# Substitutions in a minibinder against the acetate CoA-transferase YdiF

The target is the acetate CoA-transferase YdiF from Eubacteriales, or possibly one domain of it. The binding site combines strands, loops and a short helix, mostly near the end of the chain. The binder is a helical protein of 75 residues.

Target sequence: MQKICFDELLSIENIIARRAAMELTEESAVRMNVFQIDSYGNVNIKTDKERIQEPDVLLKHAAKAGKAVFTATFTSGLHPGEEPIYEIGEGHIKVLKEGNLRRFVGQVDSISFNGRILLEQGGQIIYVTERCVFELTGEGLLLTEIAPGADIQKDILDQMEFTPLFSENLKQMPTHIFKEN

Starting binder sequence: MSKEQRFIKSQVKLVKLMKRFKGSPDPEVKRLIGRAKDLIDRLNDYDYKSEKDEEELIEELEKTVEELEKIAKKQ

Modelled complex:
Amino acid sequence: MQKICFDELLSIENIIARRAAMELTEESAVRMNVFQIDSYGNVNIKTDKERIQEPDVLLKHAAKAGKAVFTATFTSGLHPGEEPIYEIGEGHIKVLKEGNLRRFVGQVDSISFNGRILLEQGGQIIYVTERCVFELTGEGLLLTEIAPGADIQKDILDQMEFTPLFSENLKQMPTHIFKEN
Amino acid sequence: MSKEQRFIKSQVKLVKLMKRFKGSPDPEVKRLIGRAKDLIDRLNDYDYKSEKDEEELIEELEKTVEELEKIAKKQ
Repeated sequence: MQKICFDELLSIENIIARRAAMELTEESAVRMNVFQIDSYGNVNIKTDKERIQEPDVLLKHAAKAGKAVFTATFTSGLHPGEEPIYEIGEGHIKVLKEGNLRRFVGQVDSISFNGRILLEQGGQIIYVTERCVFELTGEGLLLTEIAPGADIQKDILDQMEFTPLFSENLKQMPTHIFKEN
Repeated sequence: MSKEQRFIKSQVKLVKLMKRFKGSPDPEVKRLIGRAKDLIDRLNDYDYKSEKDEEELIEELEKTVEELEKIAKKQ
């Protein structure tokens, strides 16, 4: 086995997992992959019903931890083969072809988690993607980090059904998560 | 302020300016927006050979955005 496929070593799923892990400590958060996120900070999980807890139970667990971390690909495809295509490496990411399924929508199809209740209790909600990171605030989703190489207008704002708030301390995501180990 | 922070701030300013100038027929506004977009593309594609070249691209982007801001103040 003399040839290594770099696509198998770096993937958007690995980038998302690496960035999300930076928000997790042994006691620190409820982490969950989500299908949709909306302008109010609600998420739609759209997973196996057997594993989905009632919204109140999920909120109680997140309140005990003080933090929720939601993960998602920024876009996807309506059908297999319509997902975005990326070039990843050397500390940055480039979208070569955009997908046709939006995950950041004006209103989710079903509310699996309403983060505003957690906010009122002093909790923190963070949304991690391969392109950017958001934090929920009382005024909406706050854009806090941009992936190195991502175009804010083309790769983020144009792919959302709503406009996020911009952090005054907006920064790049750590370049090391976009590199092979 | 780091180069990365200056680059990000310039992009955020351009986002706001593009919204403000949406539909503007002004040829100078169109030219400046096009120039800023080209500079952002070059920076995001790492199309430069040195830290000095990178700095020059960021400075040129900042100046381009500043010119747009001056036009916005006159309107």

All structures and outcomes here come from a structural model and are plausible predictions, untested by experiment.

In the starting design, the binder's first helix lies against the target's I152, L157, F166 and L170 to Q172, and binder Q11 hydrogen-bonds to the backbone of I152. On the second helix, binder N44 rests on the target's G149, D41 sits near the like-charged D151, and D45 forms a salt bridge with K94. Binder Y46, in the following loop, meets the target's H92.

Every substitution is made in the binder, and each variant is built on the running best, initially the starting design.

## V12K/N44Y

V12K/N44Y is predicted to weaken binding to the target greatly. Binder V12 sits against the target's F166, and N44 against G149. The variant has no reliable pose, so its contacts are unknown. Lysine may put a charge where an aromatic ring favors a nonpolar partner, or tyrosine may crowd the glycine loop. The starting design is kept.

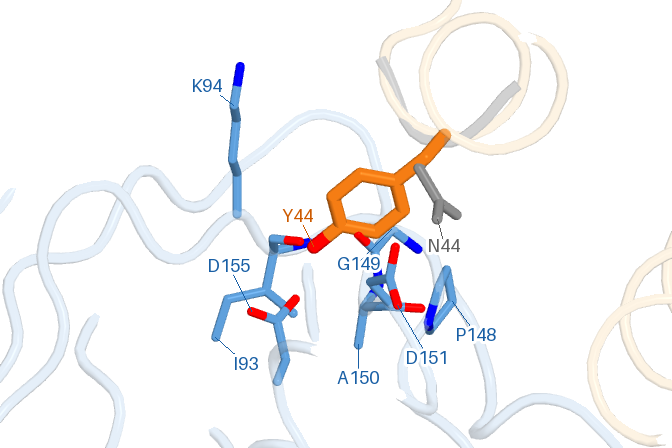
N44Y, laid onto the earlier design's pose, with the old side chain in gray, the new one in orange and target residues including K94, G149 and D151 in blue. Dashes in these pictures mark polar contacts in a single prediction; only those that persist from model to model count as bonds in the text.

## I8L/V15A

With I8L/V15A, the binder is predicted to bind more tightly than the running best. Both positions lie on the first helix. I8 contacts the target's L170, K171 and Q172, whereas L8 contacts I146, L170 and K171. Leucine branches farther from the backbone, which may help it reach the nonpolar I146. V15 rests on the target's L157, while the smaller A15 only grazes L157 and Q153.

Elsewhere, binder E4 gains a hydrogen bond to the backbone of Q172, K16 meets F166, and M18 meets Q153. The helix may be settling more closely, though neither substitution can take the credit alone. Both are carried forward.

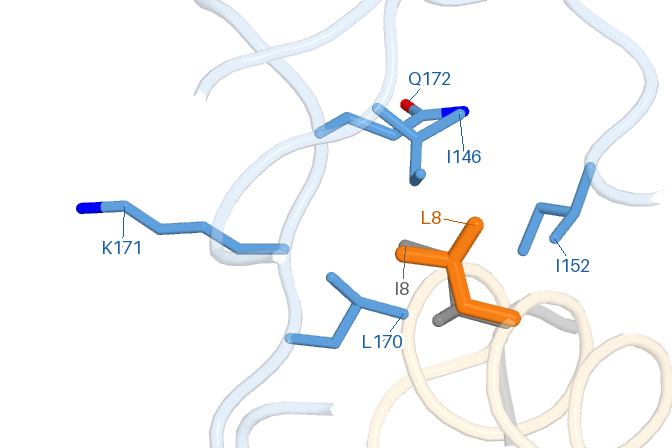
I8L beside the target's I146, I152, L170, K171 and Q172.

## A15N/I40K

The A15N/I40K variant is a much weaker predicted hit than the running best. Binder A15 lightly touches the target's Q153 and L157, and I40, on the second helix, brushes D151. Lysine might seem a good partner for that aspartate, but the model cannot place the variant with confidence. Asparagine, polar and a poor helix former, may be ill suited beside L157. The pair is dropped.

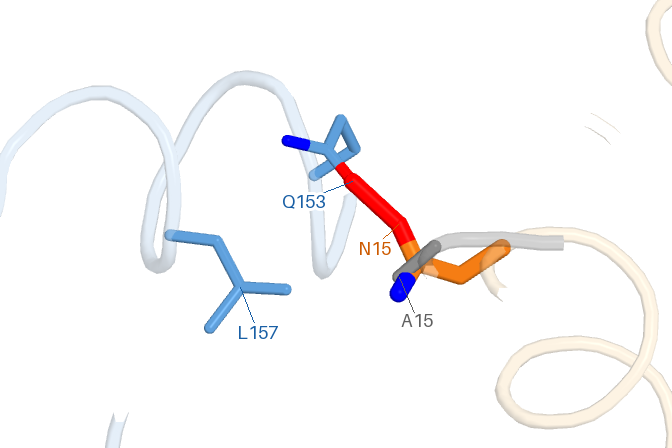
A15N near the target's Q153 and L157.

## E4I/L8I

According to the prediction, E4I/L8I makes the binder far worse at holding the target. No dependable pose emerges. Isoleucine at binder position 4 cannot make glutamate's side-chain hydrogen bond to the target's Q172, and restoring isoleucine at position 8 may give up the reach to I146. Since the starting design does dock with I8, that residue alone seems an incomplete explanation. E4 and L8 stay.

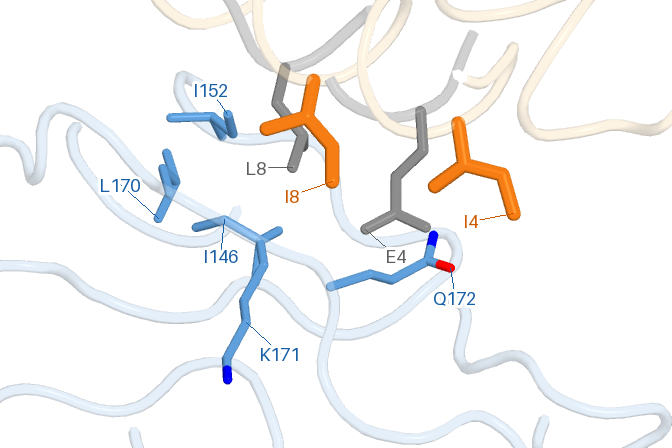
L8I and E4I with the target's I146, I152 and L170 to Q172.

## Q5E/I40V

The model classes Q5E/I40V as affinity-enhancing. Binder position 5, on the first helix, skims the target's L170 before and after, as position 40 does D151. Binder L8 adds contact with Q172, while E4 loses its hydrogen bond to that residue. These shifts do not clearly explain the gain, but they show that the hydrogen bond is dispensable. This variant becomes the running best.

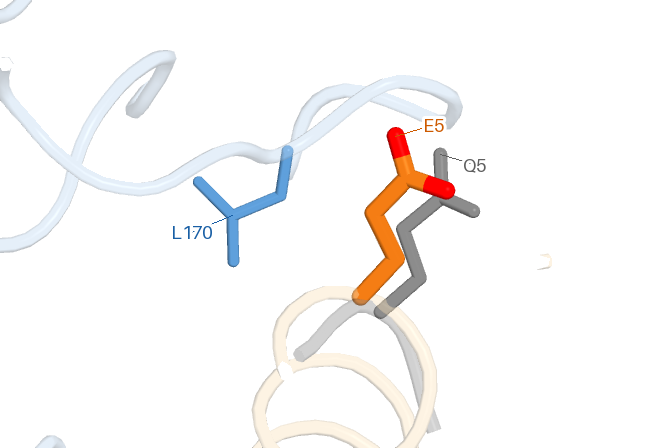
Q5E next to the target's L170.

## M18R/I33V/K37S

The interaction between the target and the M18R/I33V/K37S variant is predicted to benefit. On the binder's first helix, R18 lies against the target's Q153 as methionine did. Arginine offers a similarly long side chain with a polar tip, which may suit a glutamine neighbor. Positions 33 and 37, on the second helix, make no lasting target contact in either form, so the source of the gain is unclear. All three substitutions are carried forward.

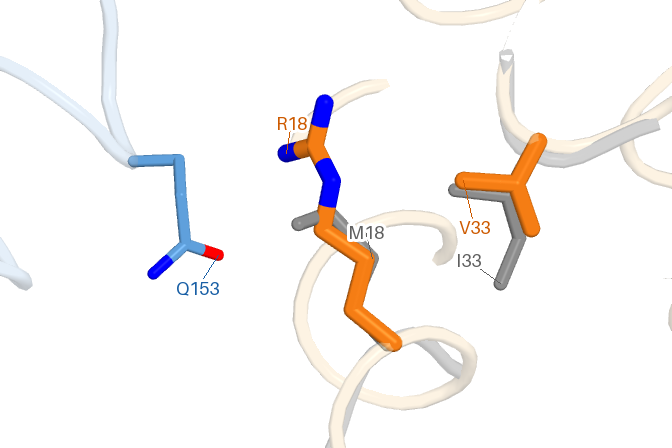
M18R and I33V, with the target's Q153.

## L8S/Y46H

L8S/Y46H sharply weakens predicted binding. Binder L8 nestles among the target's I146, L170, K171 and Q172, but S8 only brushes I152 and L170. In the loop, H46 keeps just a faint contact with the target's H92, where tyrosine fitted closely. Both side chains shrink and become more polar, probably leaving less surface buried at two separate parts of the site. Neither is kept.

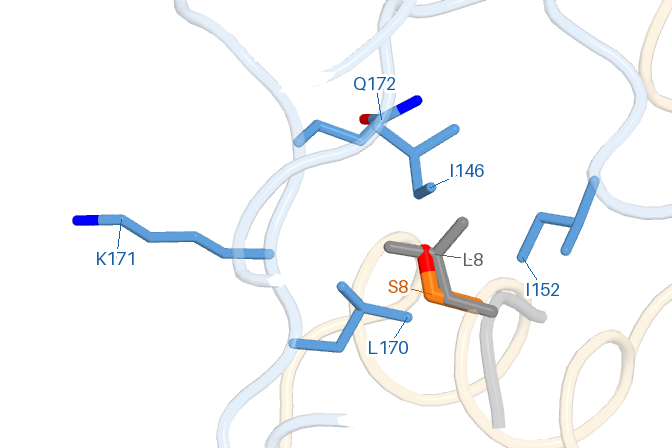
L8S among the target's I146, I152 and L170 to Q172.

## Q11E/V12K/N44E

With Q11E/V12K/N44E, the binder is likely to be far looser than the running best, and the model finds no convincing pose. Binder Q11 hydrogen-bonds to the backbone of the target's I152, and glutamate lacks glutamine's ability to donate such a bond. K12 again replaces the nonpolar partner of F166, while E44 would bring another negative charge near D151. Any of these could be responsible, and all are discarded.

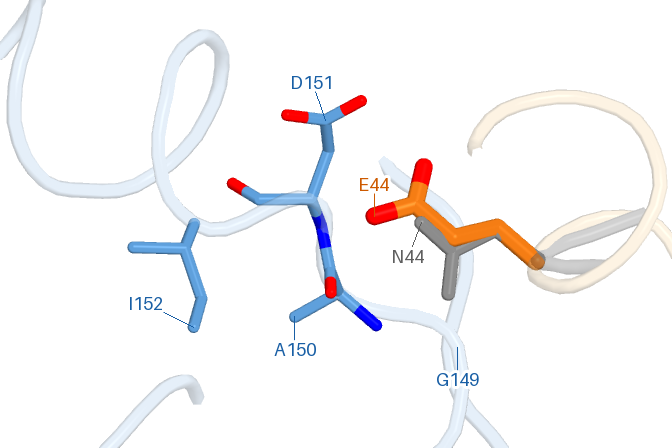
N44E, laid onto the earlier design's pose, by the target's G149, A150, D151 and I152.

## E4L/R18Y

The E4L/R18Y variant ranks as a far weaker predicted hit than the running best. Binder L4 still contacts the target's Q172, and Y18 still contacts Q153, although L8 loses touch with Q172. That modest change hardly accounts for so large a drop. One possibility is that these glutamines prefer flexible, charged neighbors to more hydrophobic ones. The running best stands.

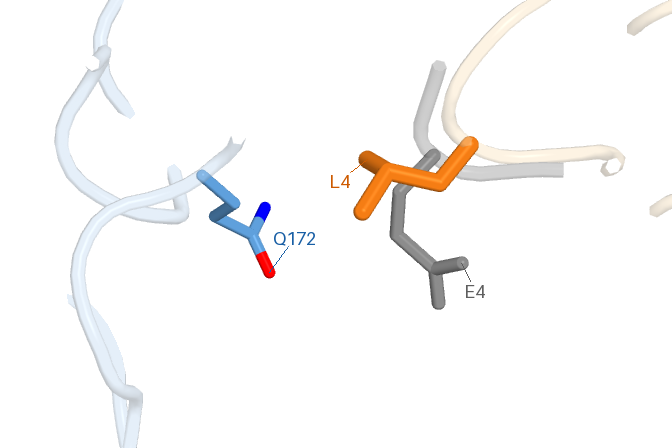
E4L against the target's Q172.

## E4P/N44Q/D45R

In the prediction, E4P/N44Q/D45R leaves the binder much worse at holding the target, without a trustworthy pose. Binder D45 pairs with the target's K94, so arginine would turn an attraction into a repulsion. Proline may also disturb the start of the first helix near Q172, and glutamine lengthens the side chain facing G149. The effects cannot be separated, and none of the substitutions is retained.

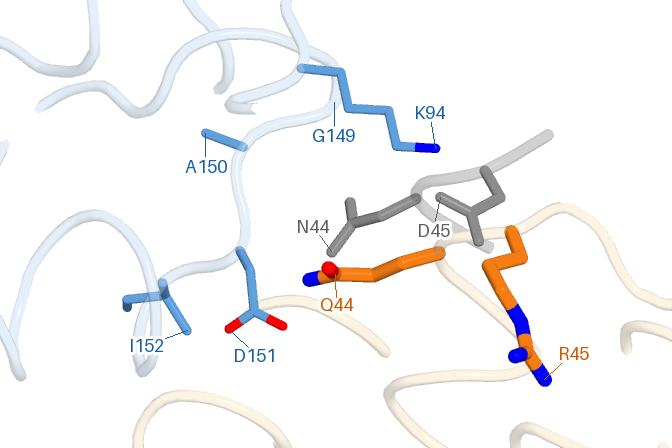
N44Q and D45R with the target's K94 and G149 to I152.

## E5D/K19E

E5D/K19E is classed as affinity-neutral in the model. Binder D5 grazes the target's K171 as well as L170, which E5 already brushed. Farther along the first helix, K19 has a slight contact with the target's T163, and E19 has no steady one. Both positions appear peripheral, which would explain why even a charge reversal is tolerated. The running best is unchanged.

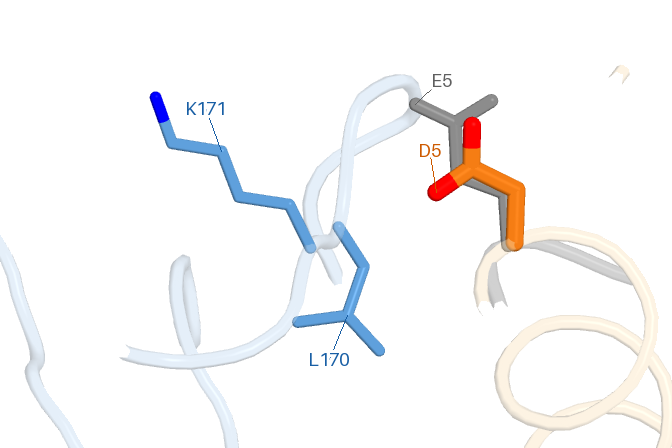
E5D near the target's L170 and K171.

## V12L/K19H/N44I

The predicted interaction between the target and the V12L/K19H/N44I variant suffers badly. Binder L12 keeps valine's contact with the target's F166, and H19 loses the light touch on T163. I44 now presses on D151 instead of G149, setting a nonpolar group against a carboxylate that prefers water or polar partners. As the previous variant loses the T163 contact without apparent harm, positions 12 and 44 are the likelier causes. The variant is set aside.

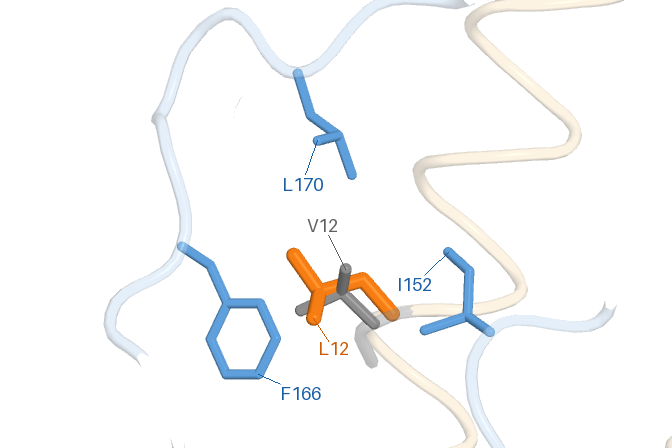
V12L with the target's I152, F166 and L170.

## A15L/R18K

A15L/R18K is expected to weaken binding to the target considerably. Binder L15 makes fuller contact than alanine, resting on the target's I152 and Q153, but K18 fails to maintain arginine's contact with Q153. Binder Q11 also loses its hydrogen bond to I152, and D41 loses the salt bridge that it makes with the target's K154 in the running best. The larger leucine may prop the binder away from this target helix, gaining local contact at the expense of polar bonds. A15 and R18 remain.

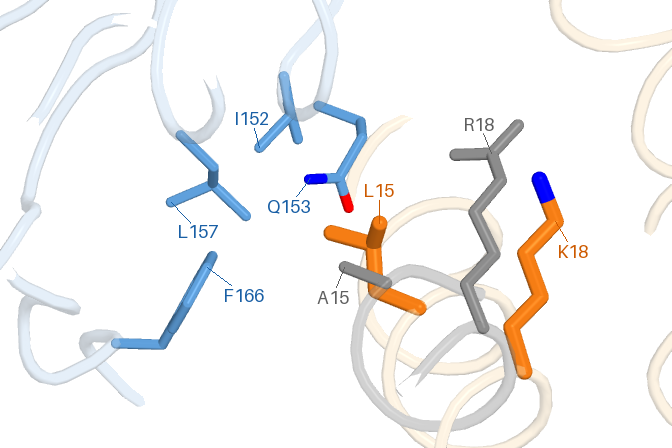
A15L and R18K beside the target's I152, Q153, L157 and F166.

## A15S/D41P

With A15S/D41P, the binder is modelled as much looser than the running best, and its placement is uncertain. Serine adds only a hydroxyl near the target's Q153 and L157. Proline is the more drastic change: it relieves the like-charge pairing of binder D41 with the target's D151, but removes the salt bridge to K154 and probably distorts the second helix. Neither substitution goes forward.

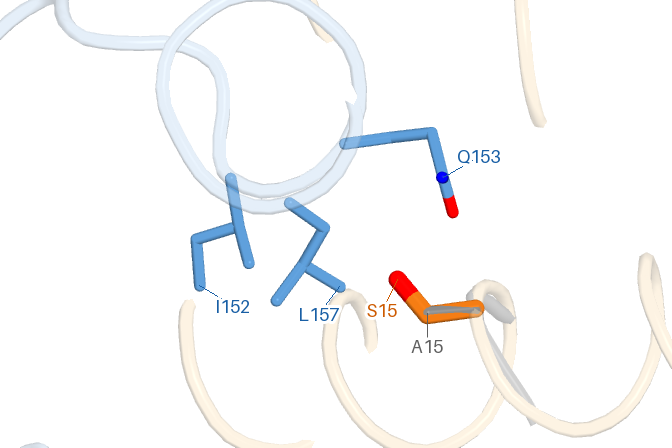
A15S, laid onto the earlier design's pose, near the target's I152, Q153 and L157.

## E4Q/N44F

E4Q/N44F gives a far weaker predicted hit than the running best. Binder F44 spreads over the target's G149, A150 and D151, where asparagine rested on G149. Meanwhile, Q4 only skims the target's Q172, L8 loses contact with it, and Y46 leaves H92. The bulky ring may shift the binder enough to loosen other parts of the interface, although the lost charge at position 4 could contribute. The pair is not kept.

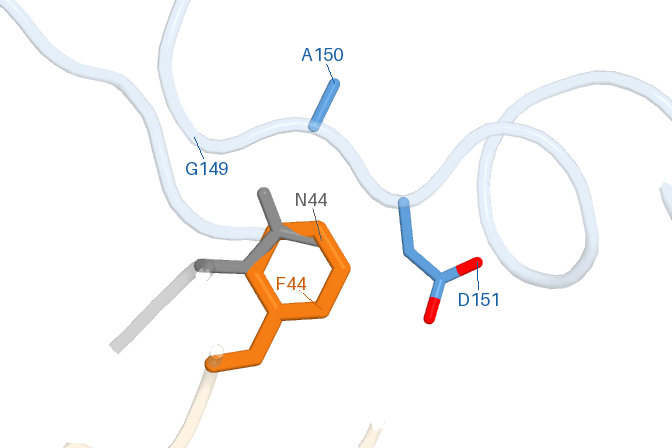
N44F over the target's G149, A150 and D151.

## E5I/L8I/R18A

According to the model, E5I/L8I/R18A makes the binder markedly worse at holding the target. No pose can be assigned with confidence. Binder I5 would sit at the margin near the target's L170, I8 again reshapes the side chain facing I146, and A18 is probably too short to reach Q153. Isoleucine also favors helices less than the residues it replaces. The running best is retained.

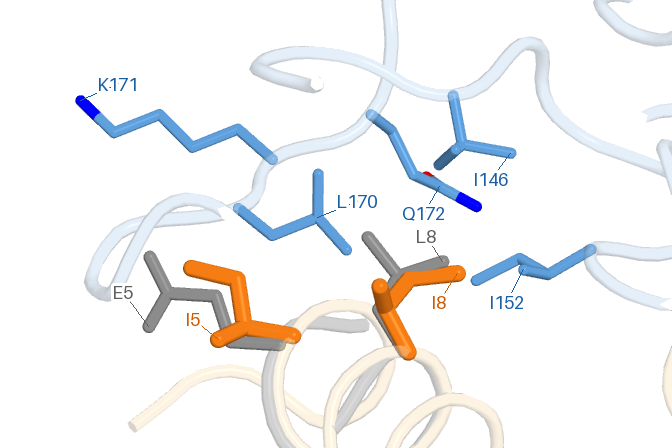
L8I and E5I, laid onto the earlier design's pose, with the target's I146, I152 and L170 to Q172.

## E4D/V12P/Y46S

The prediction classes E4D/V12P/Y46S as strongly affinity-reducing, and offers no reliable pose. Aspartate shortens the binder's reach toward the target's Q172, and serine removes the ring that meets H92. Proline, opposite F166, lacks the amide hydrogen needed in the middle of a helix and may kink the binder's main contact surface. All three are left behind.

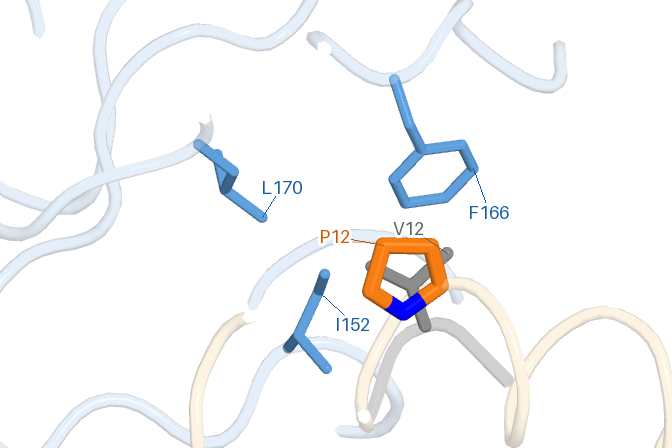
V12P opposite the target's I152, F166 and L170.

## E4L/L8F

The interaction between the target and the E4L/L8F variant is expected to suffer greatly. Binder L4 still meets the target's Q172, and F8 touches I146, L170, K171 and Q172 just as leucine does, so the contacts do not explain the loss. The rigid ring may fit less well. However, E4L also appears in the poorly ranked E4L/R18Y and could be a shared cause. Neither substitution is adopted.

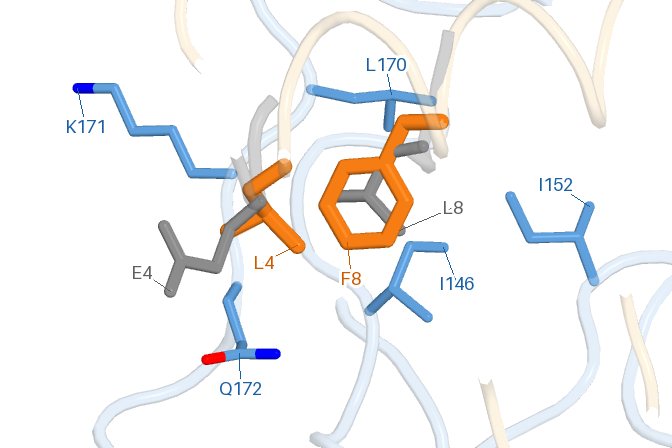
L8F and E4L with the target's I146, I152 and L170 to Q172.

## The resulting design

The best design overall is the M18R/I33V/K37S variant, which also inherits I8L/V15A and Q5E/I40V. It is predicted to bind far better than the starting design, and its interface is modelled with confidence.

Final binder sequence: MSKEERFLKSQVKLAKLRKRFKGSPDPEVKRLVGRASDLVDRLNDYDYKSEKDEEELIEELEKTVEELEKIAKKQ

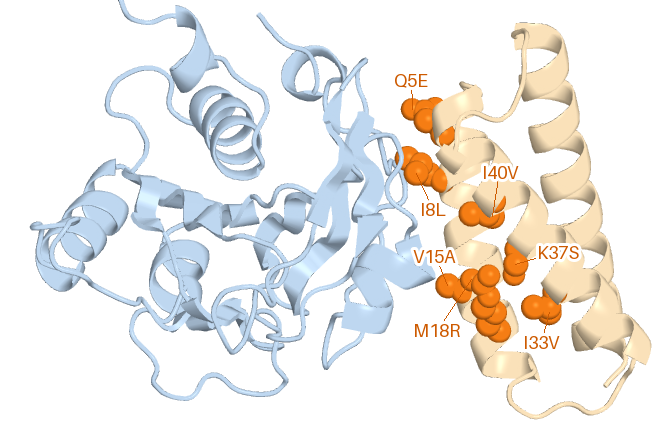
The whole final complex, with the target in pale blue, the binder in pale orange and the side chains that differ from the start as orange spheres.

## What the predictions favor at this site

Because every variant combines substitutions, preferences at individual positions are inferences. The predictions favor a first helix with leucine at position 8, against the target's I146 and L170 to Q172, and a compact valine at 12, against F166. Glutamine at 11 supplies the hydrogen bond to the backbone of I152, and a small alanine at 15 seems to leave room for it. Long, charged side chains flank this core, with binder E4 against the target's Q172 and R18 against Q153.

On the second helix, the predictions favor aspartates at 41 and 45 to pair with the target's K154 and K94, and a small, neutral asparagine at 44 against G149. Tyrosine at 46 covers the target's H92. Binder positions 5 and 19 appear more forgiving.

The changes to avoid are proline in the contact helices, lysine facing F166, a positive charge facing K94, bulky groups at 15 or 44, hydrophobic replacements for E4, and smaller polar residues at 8 or 46. In these models, extra contact from a larger side chain does not pay when established contacts elsewhere are lost.